# Nanobody design against a DUF4258 domain-containing protein

The target is a DUF4258 domain-containing protein from Candidatus Woykebacteria.

Target sequence, possibly one domain of the protein: MLNYILREIIFRNHVSDKIDIFKELGWDISFNQIKNTVNNPDLTGKTKQNQPTAITFLNQKHILRVVYEIRNDIIEVITIHISRKGRYGT

Starting nanobody, numbered sequentially along the chain: QVQLVESGGGVVQTGDSLMLSCTVSGHISNDNEAGWFRQTPRKQREFVAAIRWRNNEEIYGNSVKGRFTVSRDNAKNMVYLRMNSLKPEDTAVYFCAVGRTVDGYAIEESDYDYWGQGTQVTVSS

This is the structural model for those sequences.
């Protein structure tokens, strides 16, 4: 039964590109941080395409949002976003 | 100017389902987000769920994930909260709220401008 507590998490190639873009913008996001967000989110959600999302707070003003899907007990991370927490973005 | 009226609250048993409705008087545009909060006595309002008008994205608090669904009906100008697998911990006054966002996610009480009066949900053990 331990195998059902944590699913294997894989990443679409696009995710490494997003990490690099965010690093250029001053955000140090790791694959482990993304995995932790999926496994233990602060908030969850769904996109218009019914893809599950996981959200964690990065700081007082920003969140990390992870879009993923589940297939055959494997989680595939589709993309990530850094978004503003609160009603106004900058 | 937006006015909100919640309905559908009541007393139910653990494990039951309940659907709350929120009638919105006024226009909801793509730069709006509609949400649900809940409050027990002596606690701050807790974020439950929200739906973004721009892209129909749903957002849920961790305490309700997998059990609650937020939805909308544009023709009727309604927002809904379907609550499944209810627990005594879900007992609270539930508030419908509407706010405006630009690029951010409205997930805190201060992000919302318009509030309903609230509807009581009581879940018996």
């Amino acid at each position: 039964m331990l195998n059902y507590i944590l699913r294997e998490i894989i990443f679409r190639n696009h995710v490494s590109d997003k990490i690099d873009i965010f690093k250029e913008l001053g955000w140090d996001i790791s694959f482990n941080q993304i995995k932790n967000t999926v496994n233990n989110p602060d908030l969850t959600g769904k996109t218009k395409q019914n893809q599950p999302t996981a959200i964690t707070f990065l700081n007082q003003k920003h969140i990390l949002r992870v879009v993923y899907e589940i297939r055959n007990d494997i989680i595939e991370v589709i993309t990530i976003h850094i978004s503003r927490k609160g009603r106004y973005g900058t | 100017q937006v006015q909100l009226v919640e309905s559908g609250g009541g007393v139910v048993q653990t494990g039951d389902s309940l659907m709350l409705s929120c009638t919105v008087s006024g226009h909801i545009s793509n730069d709006n987000e509609a949400g649900w909060f809940r409050q027990t006595p002596r606690k701050q309002r807790e974020f439950v769920a929200a739906i973004r008008w721009r892209n129909n994205e749903e957002i849920y608090g961790n305490s309700v994930k997998g059990r609650f669904t937020v939805s909308r009906d544009n023709a009727k100008n309604m927002v809904y909260l379907r609550m499944n697998s209810l627990k005594p911990e879900d007992t609270a006054v539930y508030f419908c709220a509407v706010g405006r966002t630009v690029d951010g996610y409205a997930i805190e009480e201060s992000d919302y401008d318009y509030w309903g009066q609230g509807t009581q949900v009581t879940v018996s053990s």

All structures here are computed, and so is every verdict on whether a change strengthens, weakens or preserves binding; nothing is measured.

Step 1. With R100W/D103S/Y105D, the binder is predicted to be looser than the incumbent, which for now is the starting design. All three swaps lie in CDR3, where they remove two charges, add another and move aromatic bulk from position 105 to 100. Neither design docks reliably, so contacts cannot explain the result. The swaps are dropped.

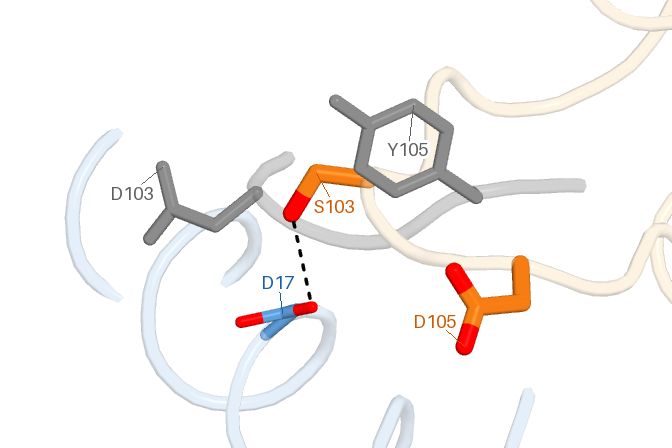
Y105D and D103S with target D17, the old binder laid onto the new pose; in close-ups, old side chains are gray, new ones orange and target residues blue. Throughout, dashed lines are the polar contacts of just the one model drawn; a bond that most other predictions lack is treated as absent in the text.

Step 2. Think of E58T as a predicted downgrade to binding. It replaces a long acidic side chain in CDR2 with a short, neutral, branched one. The binder's placement is uncertain both before and after, leaving no interaction to blame, and E58 stays.

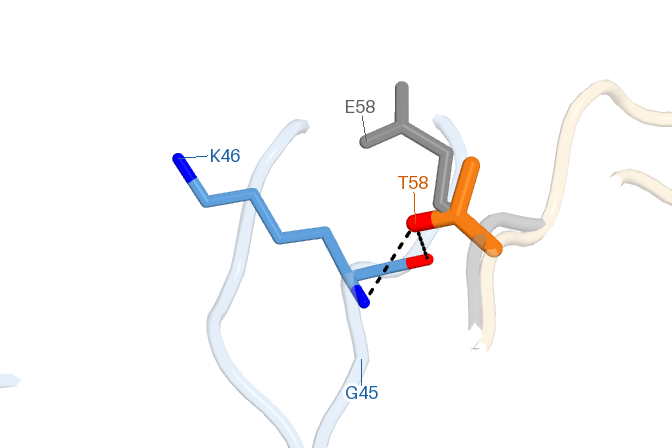
E58T with target G45 and K46.

Step 3. The expected effect of R100W/Y105F/D113V on affinity is detrimental. These swaps make CDR3 more hydrophobic by removing two charges and a hydroxyl, yet the model still finds no convincing way to dock the binder. The individual effects cannot be separated, and the starting design remains the incumbent.

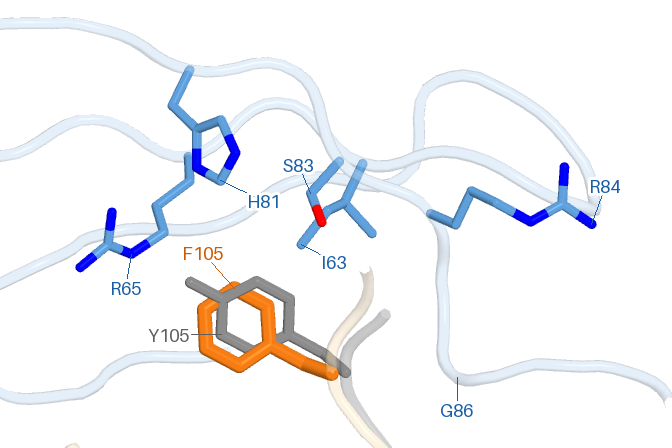
Y105F with target I63, R65, H81, S83, R84 and G86.

Step 4. Here R100T/T101S/E108K is predicted to raise binding. A credible complex now appears, with T100 in CDR3 resting against target R87, while S101 and K108 form no lasting contacts. Removing the binder's arginine may ease the approach to a positively charged target loop, but none of the swaps is tested alone. All three carry forward in the new incumbent.

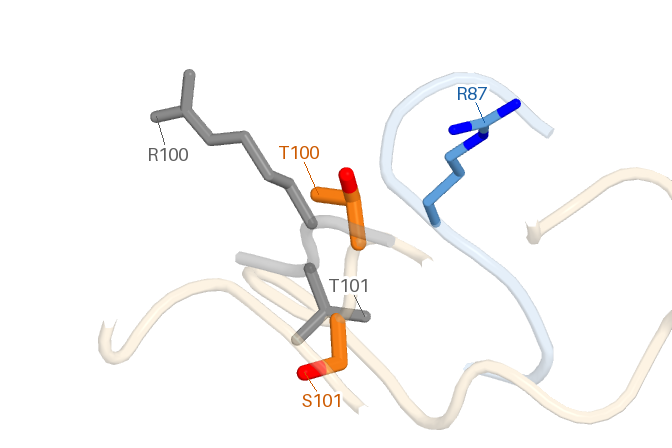
R100T and T101S with target R87.

Step 5. N55G/G104R/S110F renders the binder much less potent at binding the target in the model. In the incumbent, N55 of CDR2 grazes target K48. In CDR3, G104 lightly touches target R84 and G86, and the backbone of S110 hydrogen-bonds to target R87. The variant has no dependable binding mode. An arginine beside target R84 could bring both crowding and repulsion, though the other swaps may contribute. None is kept.

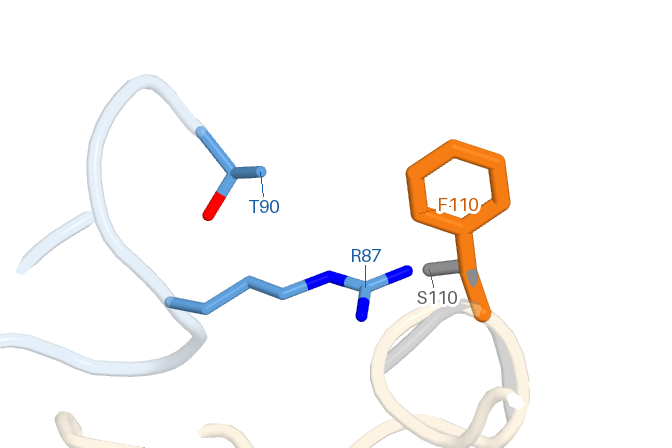
S110F with target R87 and T90, the variant laid onto the earlier design's pose.

Step 6. With G104Y, the binder is predicted to be far looser than the incumbent. The glycine makes only glancing contact with target R84 and G86, yet replacing it is enough to leave the docking uncertain. Since neutral tyrosine does this, charge is not needed to explain the previous result. The loop probably needs glycine's small size or backbone freedom here, and G104 stays.

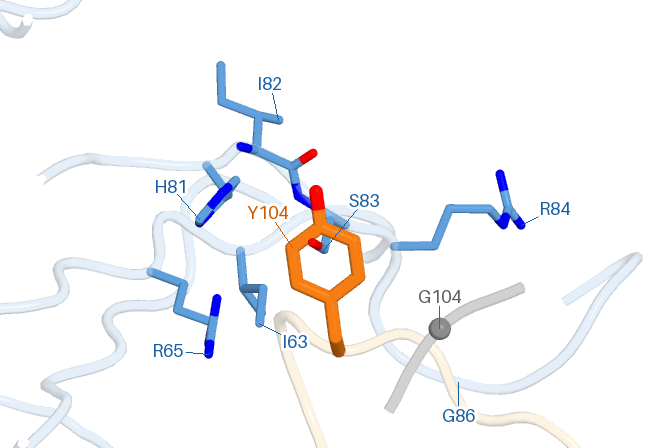
G104Y with target I63, R65, H81, I82, S83, R84 and G86, the variant laid onto the earlier design's pose.

Step 7. Think of D113Y as a large predicted downgrade to binding. D113, near the end of CDR3, forms a salt bridge with target R87. Tyrosine cannot supply the negative charge, and the model can no longer place the binder with confidence. The charge pair appears to be an anchor, so the aspartate is retained.

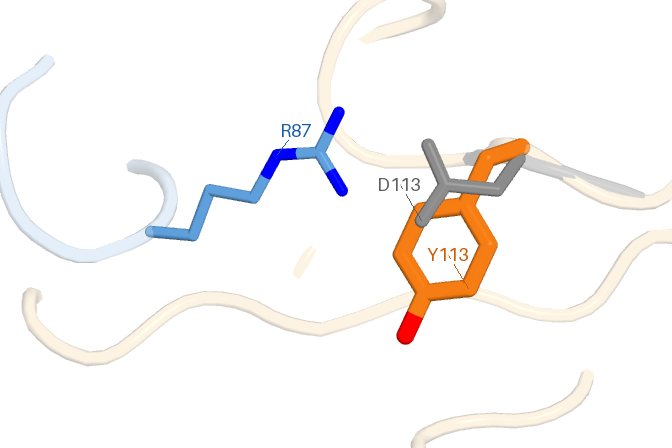
D113Y with target R87, the variant laid onto the earlier design's pose.

Step 8. The expected effect of I107E on affinity is strongly detrimental. I107 in CDR3 lies against target L43, F57 and K85, and with glutamate there is no trustworthy complex. Although the lysine might seem to invite an acid, the leucine and phenylalanine make this a greasy patch where burying a charge is probably costly. I107 stays.

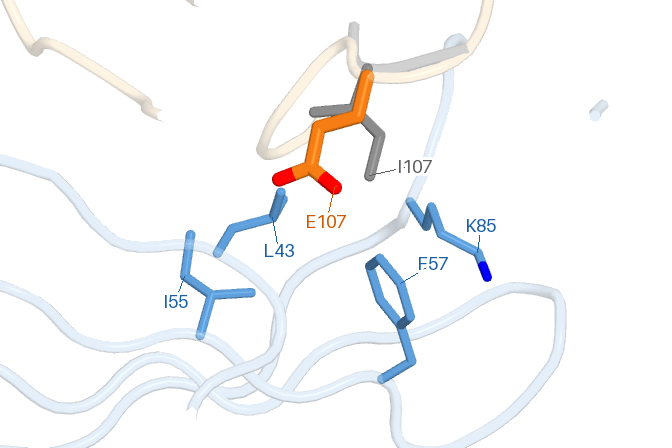
I107E with target L43, I55, F57 and K85, the variant laid onto the earlier design's pose.

Step 9. Here Y105L is predicted to lower binding sharply. Y105 in CDR3 sits against target I63, R65 and S83 and hydrogen-bonds to that arginine, while its backbone pairs with the backbone of target R84 and G86. With leucine, the binder finds no reliable placement. Hydrophobicity alone seems insufficient, as leucine lacks the reach, flat ring and hydroxyl of tyrosine. The swap is discarded.

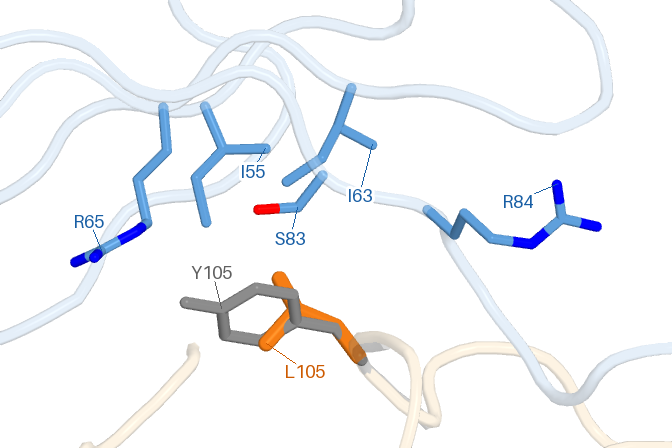
Y105L with target I55, I63, R65, S83 and R84.

Step 10. N56D renders the binder more potent at binding the target in the model. N56 in CDR2 has no persistent partner, whereas the aspartate brushes target K46 and K48. No salt bridge is seen, so the benefit may come from general attraction to these lysines. Binder D103 loses its packing against target Y88, but the variant still becomes the incumbent.

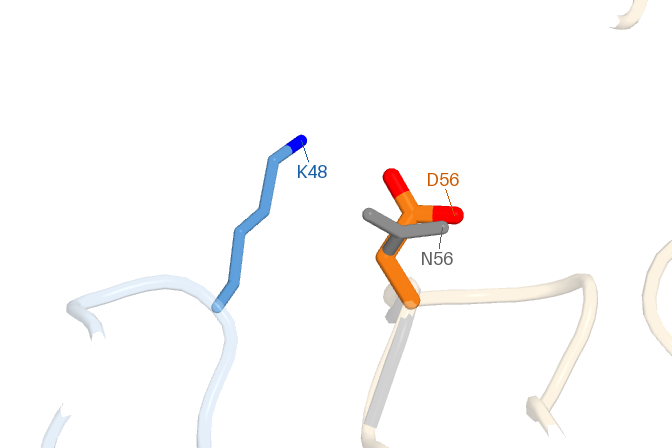
N56D with target K48.

Step 11. With D31V, the binder is predicted to be tighter than the incumbent. Neither residue at this CDR1 position holds a contact with the target, and the changes appear in CDR3. Binder D103 regains target Y88, G104 forms a backbone hydrogen bond with target G86, and D111 stops packing against that glycine. The effect is presumably indirect, perhaps through how CDR3 settles. V31 carries forward.

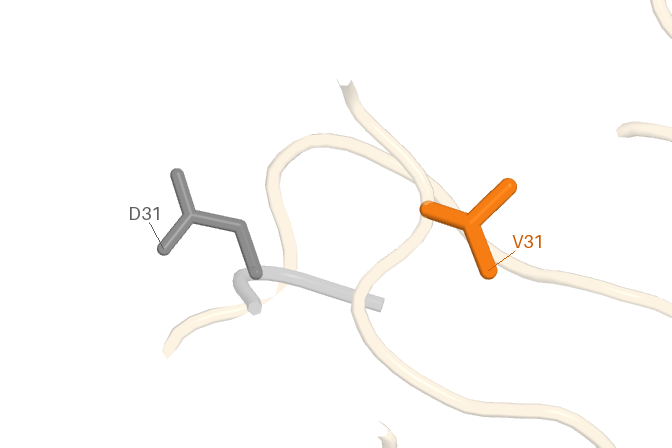
D31V, the old binder laid onto the new pose, with no target residue near enough to draw.

Step 12. Think of I28T/N32E/R52I as a predicted upgrade to binding. The old residues, two in CDR1 and one in CDR2, have no steady hold on the target, and of the new ones only E32 skims it, at Y88. CDR3 again shifts: S101 pairs its backbone with that of target Y88, V102 meets target R87 and D103 packs against target R84. Meanwhile, binder Y105 gives up its backbone bonds to target R84 and G86. The rearrangement may explain the gain, but no single swap can be credited. All three enter the incumbent.

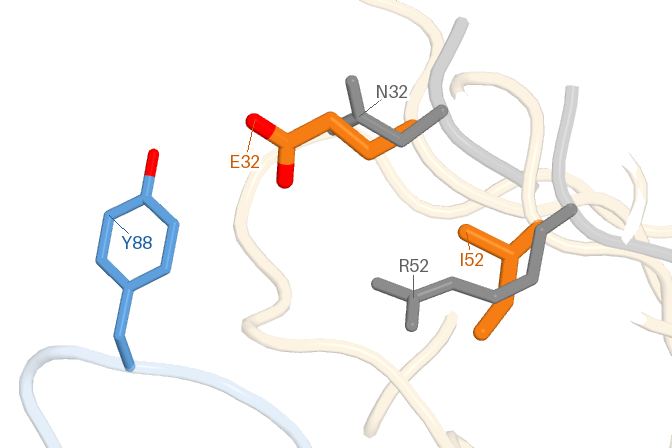
N32E and R52I with target Y88.

Step 13. The expected effect of S101I on affinity is strongly detrimental. The serine's backbone hydrogen bond to target Y88 disappears, and isoleucine only grazes target R87. Binder V102 loses target G86 and R87, and G104 loses its bond to that glycine, although Y105 recovers its backbone bonds to target R84 and G86. A bulky, branched side chain probably keeps this part of CDR3 from lying properly along the target loop. S101 stays.

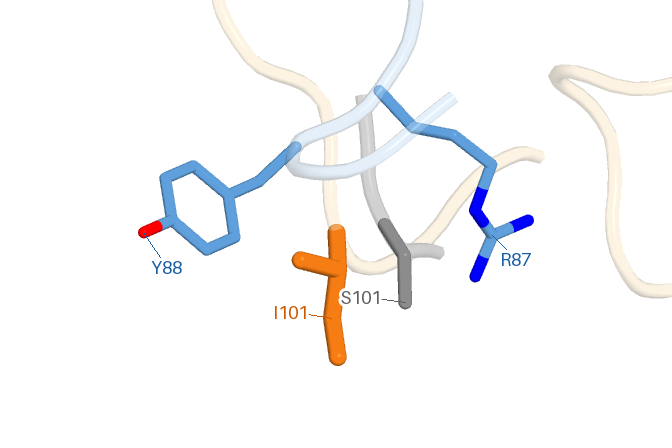
S101I with target R87 and Y88.

Step 14. Here G99A/T100V/S101T is predicted to lower binding substantially. In CDR3, position 99 stays clear of the target and position 100 loses its slight touch on target Y88. T101 hydrogen-bonds to target R87 in place of the backbone link to Y88. Binder V102 leaves target G86 and R87, and binder E57 stops packing against target R65. Y105 regains its backbone bonds and I107 reaches target K85, evidently without compensating. Branching at 101 is again a suspect, though it is not isolated here, and the set is dropped.

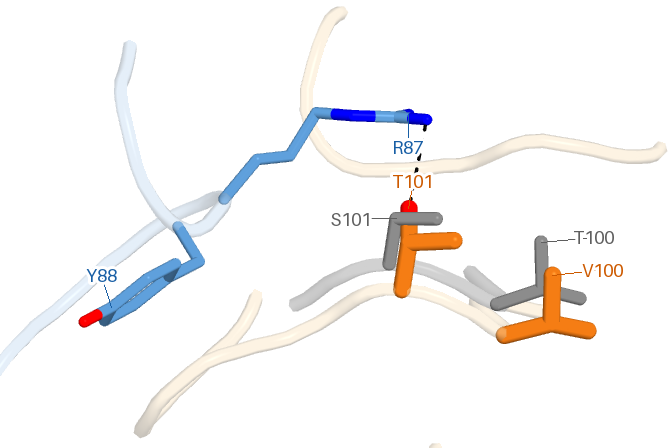
S101T and T100V with target R87 and Y88.

Step 15. T100F/A106N/K108W renders the binder far less potent at binding the target in the model. The original CDR3 residues look dispensable: T100 just reaches target Y88, A106 just reaches target G86, and K108 sits near the like charge of target K85. Yet the variant cannot be docked with confidence. Three larger side chains may distort the loop, outweighing any relief from repulsion. The incumbent stands.

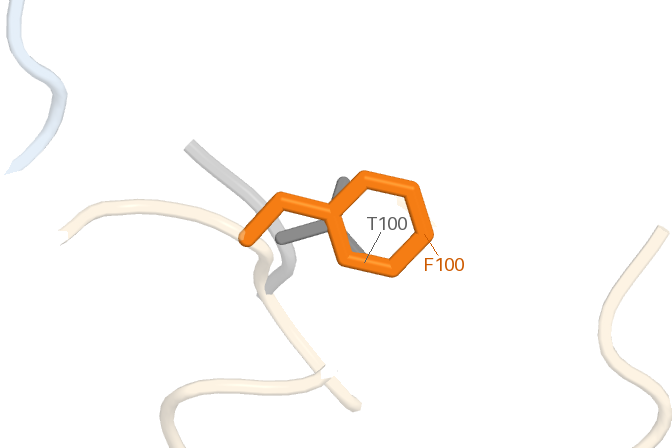
T100F, the variant laid onto the earlier design's pose, with no target residue near enough to draw.

Step 16. With A106Y, the binder is predicted to be much looser than the incumbent. Tyrosine packs against target G86, which alanine hardly touches; Y105 also regains its backbone bonds and I107 meets target K85. However, binder S101 loses its backbone bond to target Y88, D103 stops packing against target R84, and binder E57 does likewise at target R65. The added bulk seems to buy local contact by displacing other parts of the interface. A106 stays.

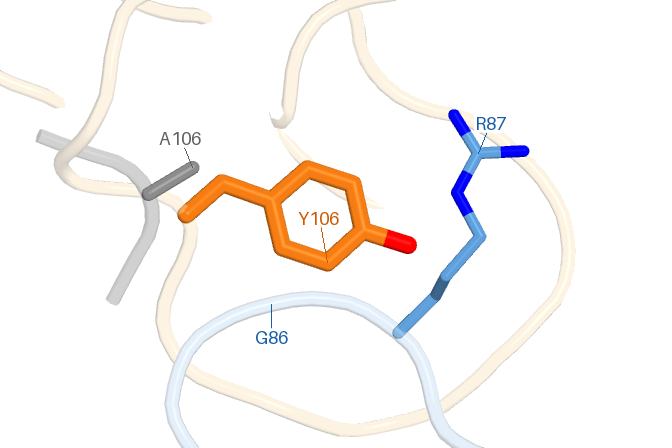
A106Y with target G86 and R87.

Step 17. Think of D103N as a neutral swap for predicted binding. D103 in CDR3 packs against target R84 and Y88, forms a salt bridge with the arginine and pairs its backbone with target G86. Asparagine loses the bridge but keeps the rest, adding contact with target K85 and a side-chain hydrogen bond to the backbone of G86. Binder E32 and V102 engage target Y88, while D111 loses its packing on target G86. Similar shape and new bonds plausibly offset the lost charge. With no gain, the incumbent keeps D103.

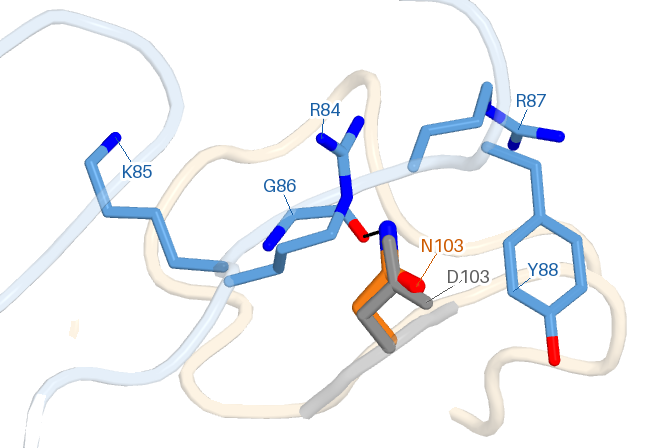
D103N with target R84, K85, G86, R87 and Y88.

Step 18. The expected effect of G104T/D111E/D113Y on affinity is strongly detrimental. These CDR3 swaps disturb the backbone bond from G104 to target G86, the packing and hydrogen bonds of D111 at target G86 and R87, and the salt bridge from D113 to that arginine. No reliable complex remains. D113Y and a replacement of G104 are each damaging alone in earlier steps, so little can be concluded about D111E. None is kept.

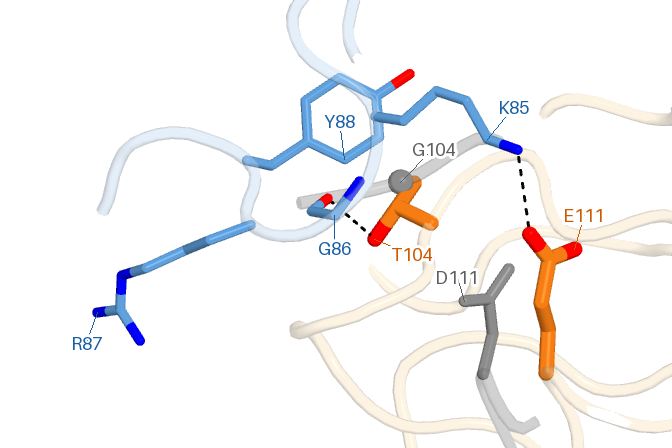
G104T and D111E with target K85, G86, R87 and Y88.

Step 19. Here D113E is predicted to keep binding steady. The longer acid preserves the salt bridge with target R87 and also packs against it, suggesting that charge matters more than exact length. Binder D103 gains a backbone bond to target K85 and Y105 recovers those to target R84 and G86, while V102 loses its packing and G104 its backbone bond. Those losses also occur in step 13, so the bond from S101 to target Y88, preserved here, may be the more telling difference. D113 is retained.

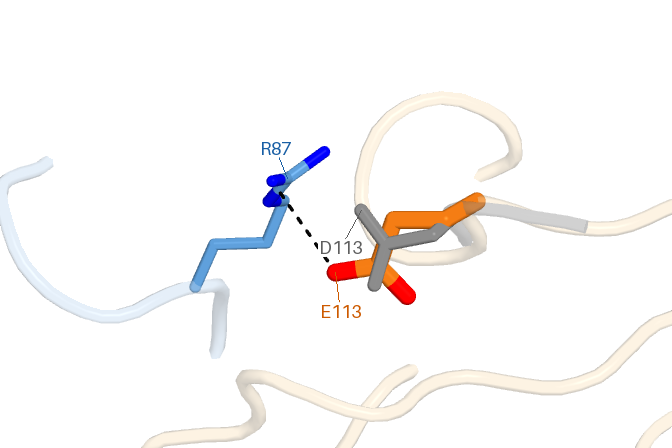
D113E with target R87.

The best design overall is the incumbent from step 12. It carries I28T/D31V/N32E/R52I/N56D/R100T/T101S/E108K, has a confidently modelled interface and is predicted to bind far better than the start.

Final sequence: QVQLVESGGGVVQTGDSLMLSCTVSGHTSNVEEAGWFRQTPRKQREFVAAIIWRNDEEIYGNSVKGRFTVSRDNAKNMVYLRMNSLKPEDTAVYFCAVGTSVDGYAIKESDYDYWGQGTQVTVSS

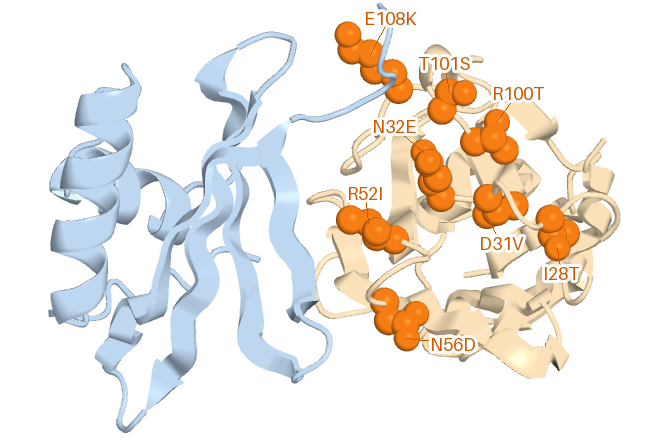
The whole final complex, with the target pale blue, the binder pale orange and side chains that differ from the start shown as orange spheres.

The predictions favor a CDR3 that lies closely along the target's basic stretch from R84 to Y88. Binder S101, D103 and G104 pair backbone to backbone with it, V102 packs against it, and S110 and D111 hydrogen-bond to target R87. Position 113 appears to need an acid for that arginine, with aspartate and glutamate about equal, whereas position 103 accepts aspartate or asparagine. On the neighboring target strands, the models favor tyrosine at binder position 105, covering target I55, I63, R65 and S83, and a hydrophobic residue at 107, against target L43 and F57.

CDR2 and the framework supply a second contact area, largely untested by swaps. Binder E57 forms a salt bridge with target R65, E58 and Y60 pair their backbones with target K46 and T44, and F47 and I59 cover target L43. Binder N62 hydrogen-bonds to target P41 and D42, and binder K65 rests on target T44. An acid at binder position 56, near target K46 and K48, is also favored.

The predictions argue against larger residues at S101, G104 and A106, a charge at 107, leucine at 105 and loss of the acid at 113. They favor keeping the small CDR3 residues that seem to let the backbone fit, and tuning the surrounding CDR1 and CDR2 positions, where swaps can improve computed binding with little or no direct contact.